Tuning a minibinder against an elongation factor domain

The target was a protein from Actinomadura annotated as containing a translation elongation factor EFG/EF2 domain, and the binder was a helical miniprotein of 90 residues. All structures and binding changes described here were computed from predicted interfaces, and none was measured.

Target sequence: MADLFPDAVRDVRIRYIKNIGSCGPFAIITVDFEPLPDGVTEFDFVNLIDETDLPPEFATAVAEGIRRELLGELDYEWEVPLPQAGPDALAVRVILTEARWHEVDSSEYGFRKAGGLAVRRALEQGAAGRREG

Starting binder: GEEELEELVEELVEEFVEENEEDPEYASLSSSAKSSLISMMRSMARSQIRNGPPAVNYSDLTSLEKKFFKFLYRKFRSRSFRRKLRRRLQ

A model of the two together, with the target as the first chain:
Amino acid sequence: MADLFPDAVRDVRIRYIKNIGSCGPFAIITVDFEPLPDGVTEFDFVNLIDETDLPPEFATAVAEGIRRELLGELDYEWEVPLPQAGPDALAVRVILTEARWHEVDSSEYGFRKAGGLAVRRALEQGAAGRREG
Amino acid sequence: GEEELEELVEELVEEFVEENEEDPEYASLSSSAKSSLISMMRSMARSQIRNGPPAVNYSDLTSLEKKFFKFLYRKFRSRSFRRKLRRRLQ
């Protein structure tokens, strides 16, 4: 089927910060999405952030959130998957370029949600660019 | 042209090697392993300049190849480097 990311979408920013309960989610990420080269068919995740700047488990959570969103494997039954969700949607390279985290408020859950939001925003940015270009 | 492309490829590889020559992972490689790594790095850099991202899955790369992939990615994301590239390749 047609690629979700026929062109690269760069500098996709998500600020997932909520004051909910005692430990509101805190996850700030910047992600680039690139089409995979011909012959590369697997989901490909690149973490540019040193482990001293972002706990590796949070980077892994971002990747998992992105993967789940692309597959349509969402957390809650009321969530609506992307129309294009499925194994073919995994043909993308994702590069985590920046992140901010908070020692108390950050969690793997928050970064996973941020990953999913990044996919949706990236598709909006890509579509907007094509309409205006 | 092709001369300028190969000069850029060599510059990128040389910069990476200089930055990493004291890294135990790199320093411990045999001469033949270093030669193989350098050959792969040249291929990756050439592909990046000509076609965009290298035609390999990042997850399949060795640790040092992953470091070079990230090195290239940071370089080609830099506005100053992209400007330099445009001037040299016209």

The site spanned several target strands and their neighbouring loops. It offered hydrophobic side chains (Val46, Leu48, Ile95) alongside acidic ones (Asp11, Asp32, Glu34, Asp44) and basic ones (Arg10, Arg93). The starting binder met it with a loop, including Val56 and Tyr58, and with its fourth helix, including Phe69, Lys70, Tyr73, Arg74 and Arg77. Each mutant was made from the best design so far, called the working design, and compared with it. Mutations always refer to the binder.

The first mutant was p.Asn57Arg + p.Phe69Glu. Against the working design, it was predicted to bind more weakly. Binder Asn57 had only grazed target Val40, Glu42, Asp44 and Arg93, while Phe69 had rested against target Val46 and Arg93. The mutant could not be placed reliably, so its new contacts were unknown. Putting a carboxylate where an aromatic ring had covered a valine seemed a likely cost, but the two mutations could not be judged separately.

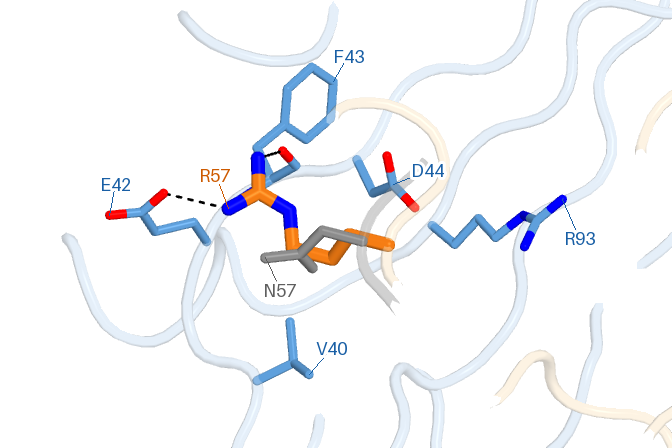
The p.Asn57Arg mutation near target Val40, Glu42, Asp44 and Arg93, with the old side chain in gray, the new one in orange and target residues in blue. Each close-up shows one of several predicted models, with close polar atoms joined by dashes; a bond that most other predictions lack is treated as absent in the text.

With p.Gln48Arg, predicted engagement of the target intensified. Gln48, in the binder's third helix, had made no lasting contact. The longer, positively charged arginine formed a salt bridge with target Glu34. It also came near target Arg10 and Arg93, but the bridge apparently outweighed any repulsion. This mutant became the working design.

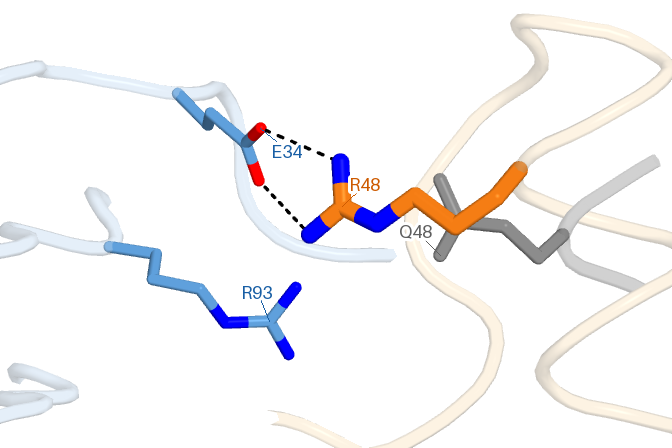
The p.Gln48Arg mutation with target Glu34 and Arg93.

For p.Arg74His, the model indicated severely impaired binding. Arg74, on the binder's fourth helix, had hydrogen-bonded to the backbone of target Leu48. With histidine, no dependable arrangement of the complex emerged. Histidine is shorter and usually uncharged, so it may have been unable to reach that backbone.

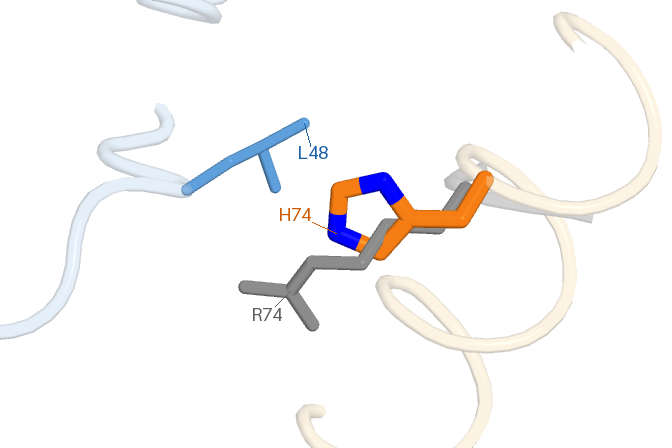
The p.Arg74His mutation beside target Leu48.

Think of p.Tyr73Met + p.Arg77Met as a large downgrade to predicted binding. Binder Tyr73 had hydrogen-bonded to target Arg10 and Asp32 while lying against Asp32, Leu48 and Ile95. Binder Arg77 had leaned on target Arg10, despite their matching charges, and formed salt bridges with Asp11 and Asp32. The mutant's position on the target was uncertain. Methionine has neither a hydroxyl nor a charge, so the pair probably dismantled this polar network.

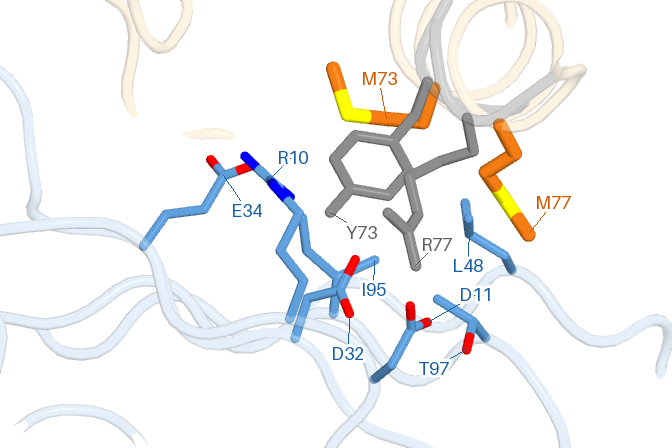
The p.Tyr73Met + p.Arg77Met mutations with target Arg10, Asp11, Asp32, Leu48 and Ile95.

Next came p.Arg77Gln alone, and this mutant was expected to bind more weakly than the working design. The salt bridges to target Asp11 and Asp32 disappeared, and glutamine only brushed target Leu48 and Thr97. Binder Arg74 gained a contact with target Leu48, evidently too little to compensate. The acidic pair seemed to call for a positive charge, beyond mere polarity.

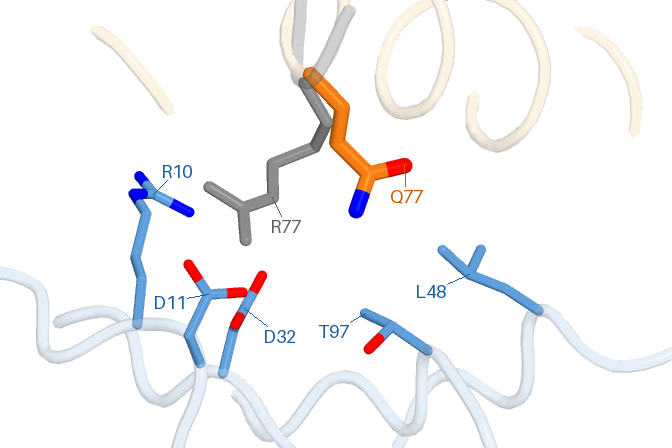
The p.Arg77Gln mutation with target Asp11, Asp32, Leu48 and Thr97.

In the p.Val56Trp + p.Phe69Ile mutant, computed engagement of the target waned sharply. Val56, in the binder loop, had made a backbone hydrogen bond to target Arg93, and Phe69 had covered target Val46 and Arg93. No trustworthy binding geometry was found afterwards. A bulky tryptophan might have disturbed the loop, or isoleucine might have been a poor substitute for a flat ring. Either could have been responsible.

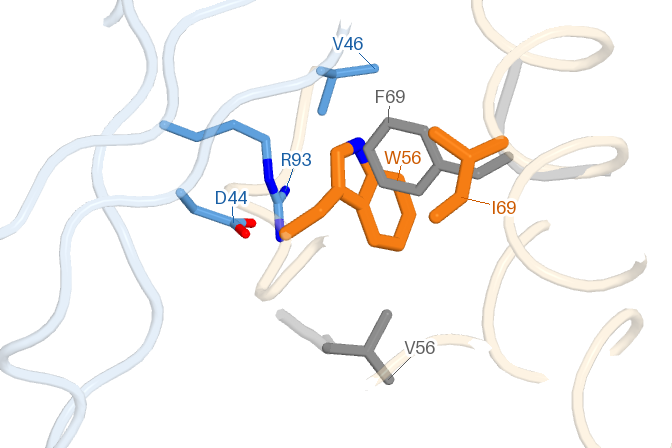
The p.Val56Trp + p.Phe69Ile mutant laid onto the earlier design's pose, with target Asp44, Val46 and Arg93.

Modelling p.Arg74Ser + p.Arg77Glu gave greatly impaired binding. The binder arginines had supplied the hydrogen bond to the target Leu48 backbone and the salt bridges to target Asp11 and Asp32. The mutant had no convincing placement. Serine was probably too short for the first job, and glutamate would have brought a negative charge toward the aspartates, though their shares of the loss were unknown.

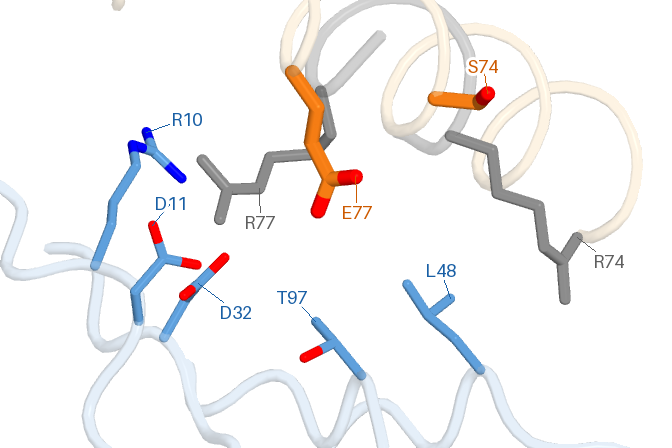
The p.Arg74Ser + p.Arg77Glu mutations with target Asp11, Asp32 and Leu48.

The p.Tyr73Trp mutation amounted to a major downgrade in predicted binding. Binder Tyr73 had combined hydrogen bonds to target Arg10 and Asp32 with packing against Leu48 and Ile95. With tryptophan, the model could not settle on a complex. The larger ring system lacks a hydroxyl and holds its hydrogen-bond donor elsewhere, which suggested that aromatic character alone was not enough.

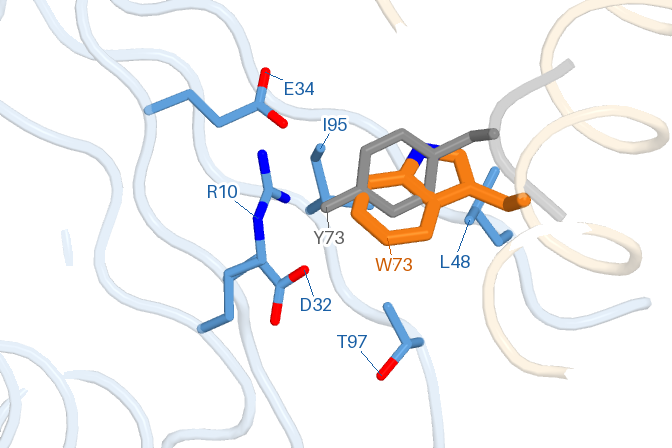
The p.Tyr73Trp mutation with target Arg10, Asp32, Leu48 and Ile95.

Set against the working design, p.Tyr73Asn + p.Arg77Tyr was predicted to bind far more weakly. Both original binder residues had reached target Arg10 and Asp32, and the mutant's contacts could not be established. Asparagine can hydrogen-bond but lacks tyrosine's reach and hydrophobic surface, while tyrosine cannot replace an arginine's salt bridges. Both shortcomings may have contributed.

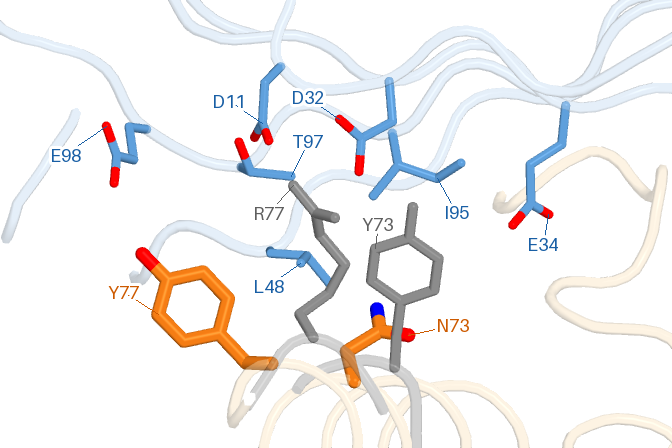
The p.Tyr73Asn + p.Arg77Tyr mutant laid onto the earlier design's pose, with target Asp11, Asp32, Leu48 and Ile95.

Modelled engagement of the target by the p.Asn57Leu mutant intensified. In the binder loop, Asn57 had only skimmed target Leu36, Val40, Asp44 and Arg93. Leucine nestled against target Leu36, Glu42 and Asp44, presumably turning a loose polar contact into useful packing. Binder Arg77 also lost its contact with the like-charged target Arg10. The mutation joined Arg48 in the working design.

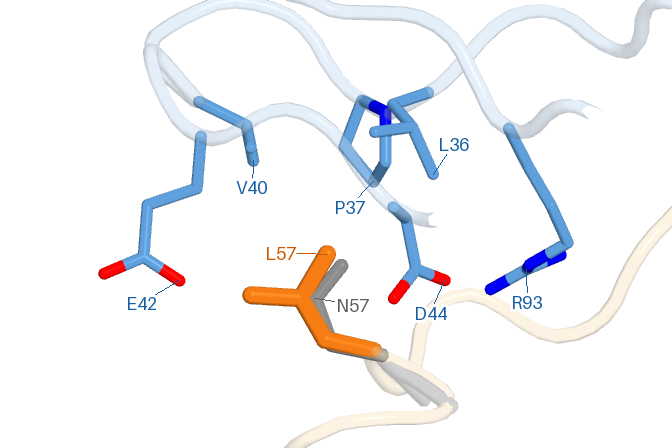
The p.Asn57Leu mutation with target Leu36, Val40, Glu42, Asp44 and Arg93.

The model's verdict on p.Arg48Met was impaired binding. Binder Arg48 had bridged to target Glu34, whereas methionine, like the original glutamine, found no persistent partner. Removing the positive charge near target Arg10 and Arg93 did not make up the difference. This supported the idea that the salt bridge mattered more than side-chain length.

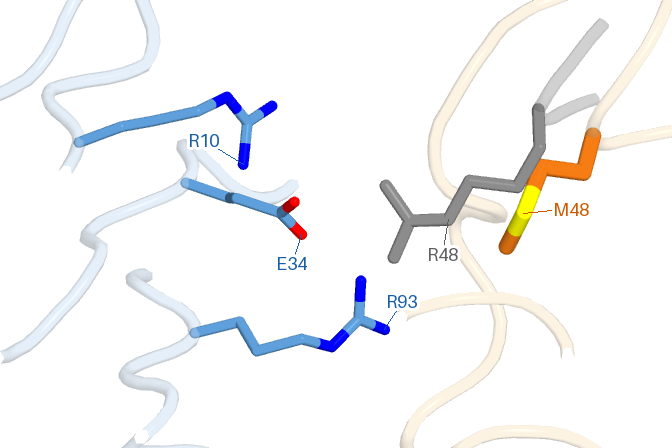
The p.Arg48Met mutation with target Arg10, Glu34 and Arg93.

Count p.Lys70Tyr as a steep downgrade to expected binding. Lys70, on the binder's fourth helix, had lain against target Val46 and Leu48, and tyrosine kept only the Leu48 contact. Elsewhere, binder Tyr73 lost its packing against target Asp32, and binder Arg77 again approached target Arg10. In the binder loop, Pro53 left target Glu34, and Pro54 traded its backbone hydrogen bond to target Arg93 for simple packing. The rigid ring may have shifted the binder where a flexible lysine had fitted.

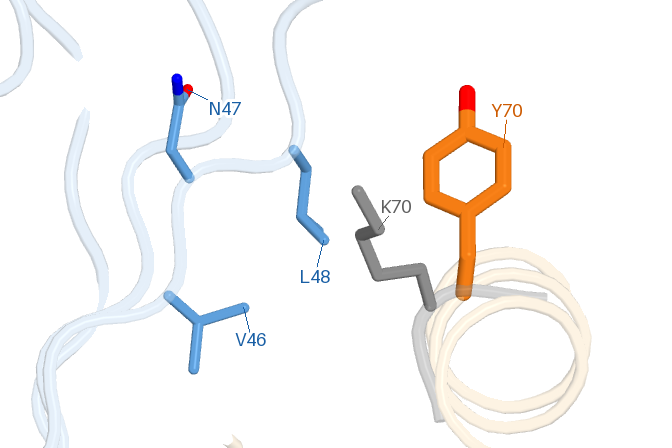
The p.Lys70Tyr mutation with target Val46, Asn47 and Leu48.

How did p.Tyr73Phe compare with the working design? It was predicted to bind much more weakly. Phenylalanine still sat against target Leu48 and Ile95 and added Thr97, but lost the hydrogen bonds to Arg10 and Asp32. Binder Arg74 also lost its bond to the target Leu48 backbone. Binder Pro53 and Pro54 moved against target Pro37, giving up the Glu34 contact and the Arg93 hydrogen bond, respectively. Since only a hydroxyl had been removed, that group appeared to help hold the wider interface in register.

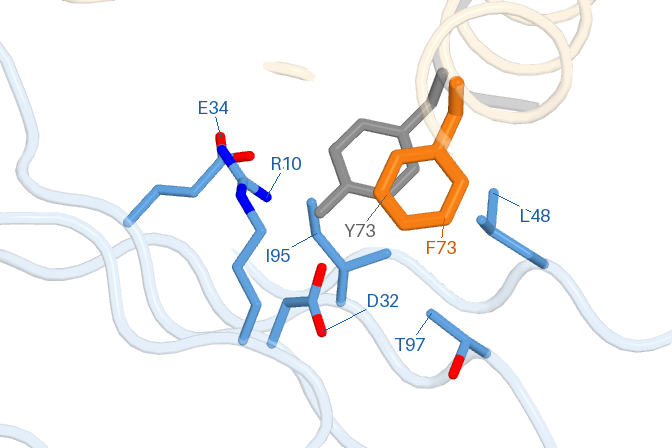
The p.Tyr73Phe mutation with target Arg10, Asp32, Leu48, Ile95 and Thr97.

For p.Pro53Ile + p.Ala55Gly, predicted engagement of the target grew stronger. In the binder loop, Pro53 had touched target Glu34, and isoleucine extended that contact to Pro35. Binder Ala55 had just brushed target Pro37, while glycine made similarly faint contact with Leu36, Pro37 and Arg93. Extra packing or a more flexible loop could have helped, but neither mutation was tested alone. Both were carried into the working design.

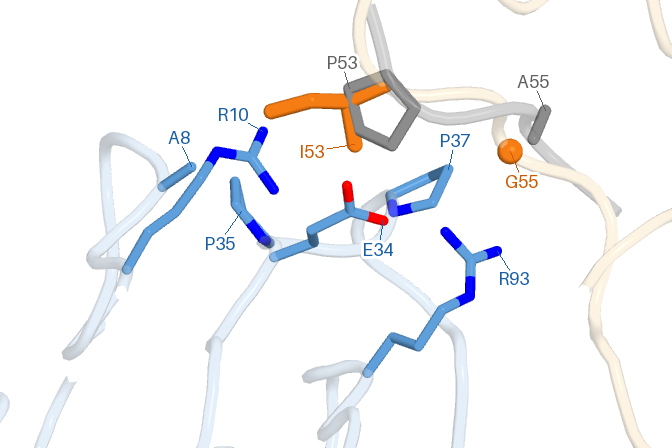
The p.Pro53Ile + p.Ala55Gly mutations with target Glu34, Pro35, Pro37 and Arg93.

With p.Tyr73Arg + p.Arg74Ile, the model reported heavily impaired binding. Binder Tyr73 had linked the target's polar and hydrophobic patches, and Arg74 had bonded to the target Leu48 backbone. The mutant yielded no credible complex. Arginine might pair with target Asp32, but would face Arg10 and lack a ring to cover Leu48 and Ile95, and an isoleucine side chain cannot hydrogen-bond. The pairing left the main cause unresolved.

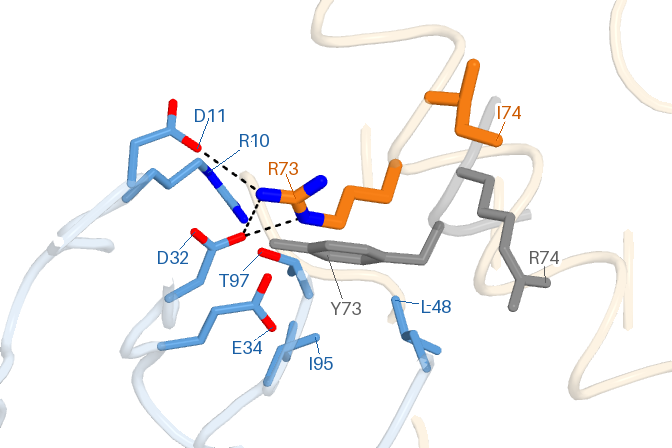
The p.Tyr73Arg + p.Arg74Ile mutations with target Arg10, Asp32, Leu48 and Ile95.

Think of p.Ile38Lys as roughly neutral for predicted binding. Neither isoleucine nor lysine at this position in the binder's third helix kept in touch with the target, which probably explained why such a large chemical change mattered so little. The working design stayed as it was.

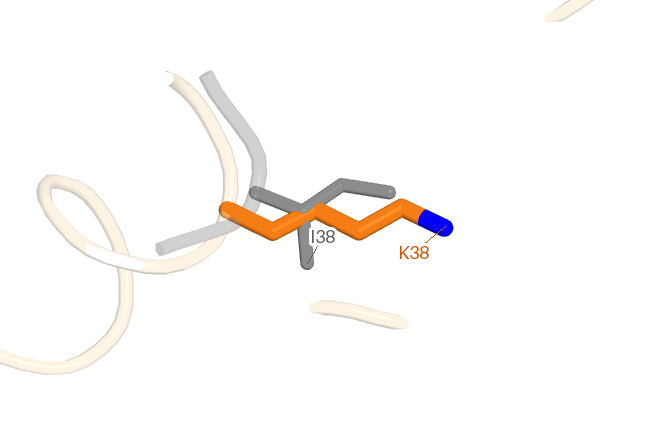
The p.Ile38Lys mutation, with no target residue close enough to be drawn.

The best design overall carried p.Gln48Arg + p.Pro53Ile + p.Ala55Gly + p.Asn57Leu. It was predicted to bind far better than the starting binder, with a confidently modelled interface.

Final binder: GEEELEELVEELVEEFVEENEEDPEYASLSSSAKSSLISMMRSMARSRIRNGIPGVLYSDLTSLEKKFFKFLYRKFRSRSFRRKLRRRLQ

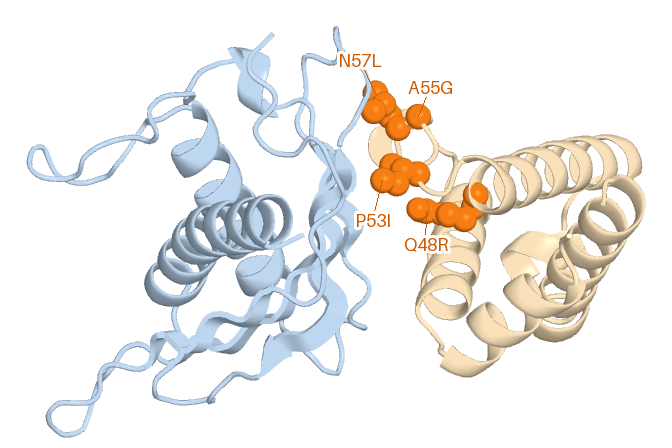
The whole final complex, with the target in pale blue, the binder in pale orange and side chains that differ from the start as orange spheres.

The predictions favored keeping the binder's fourth helix as it began. Position 73 called for tyrosine, with its ring against target Leu48 and Ile95 and its hydroxyl available to Arg10 and Asp32. Arginine was preferred at 74 for the target Leu48 backbone and at 77 for target Asp11 and Asp32, and lysine at 70 for target Val46 and Leu48. Phe69 also looked worth keeping, although it was only ever changed alongside another residue.

Beyond that helix, the predictions favored arginine at binder position 48 to pair with target Glu34, leucine at 57 beside target Leu36, Val40 and Asp44, and Ile53 together with Gly55. That loop also made backbone hydrogen bonds, from Pro54 and Val56 to target Arg93 and from Tyr58 and Ser59 to target Asp44. The changes to avoid, by these predictions, were removing the positive charge at binder position 48, 74 or 77, putting a bulky ring at 70, and replacing Tyr73, even with another aromatic residue.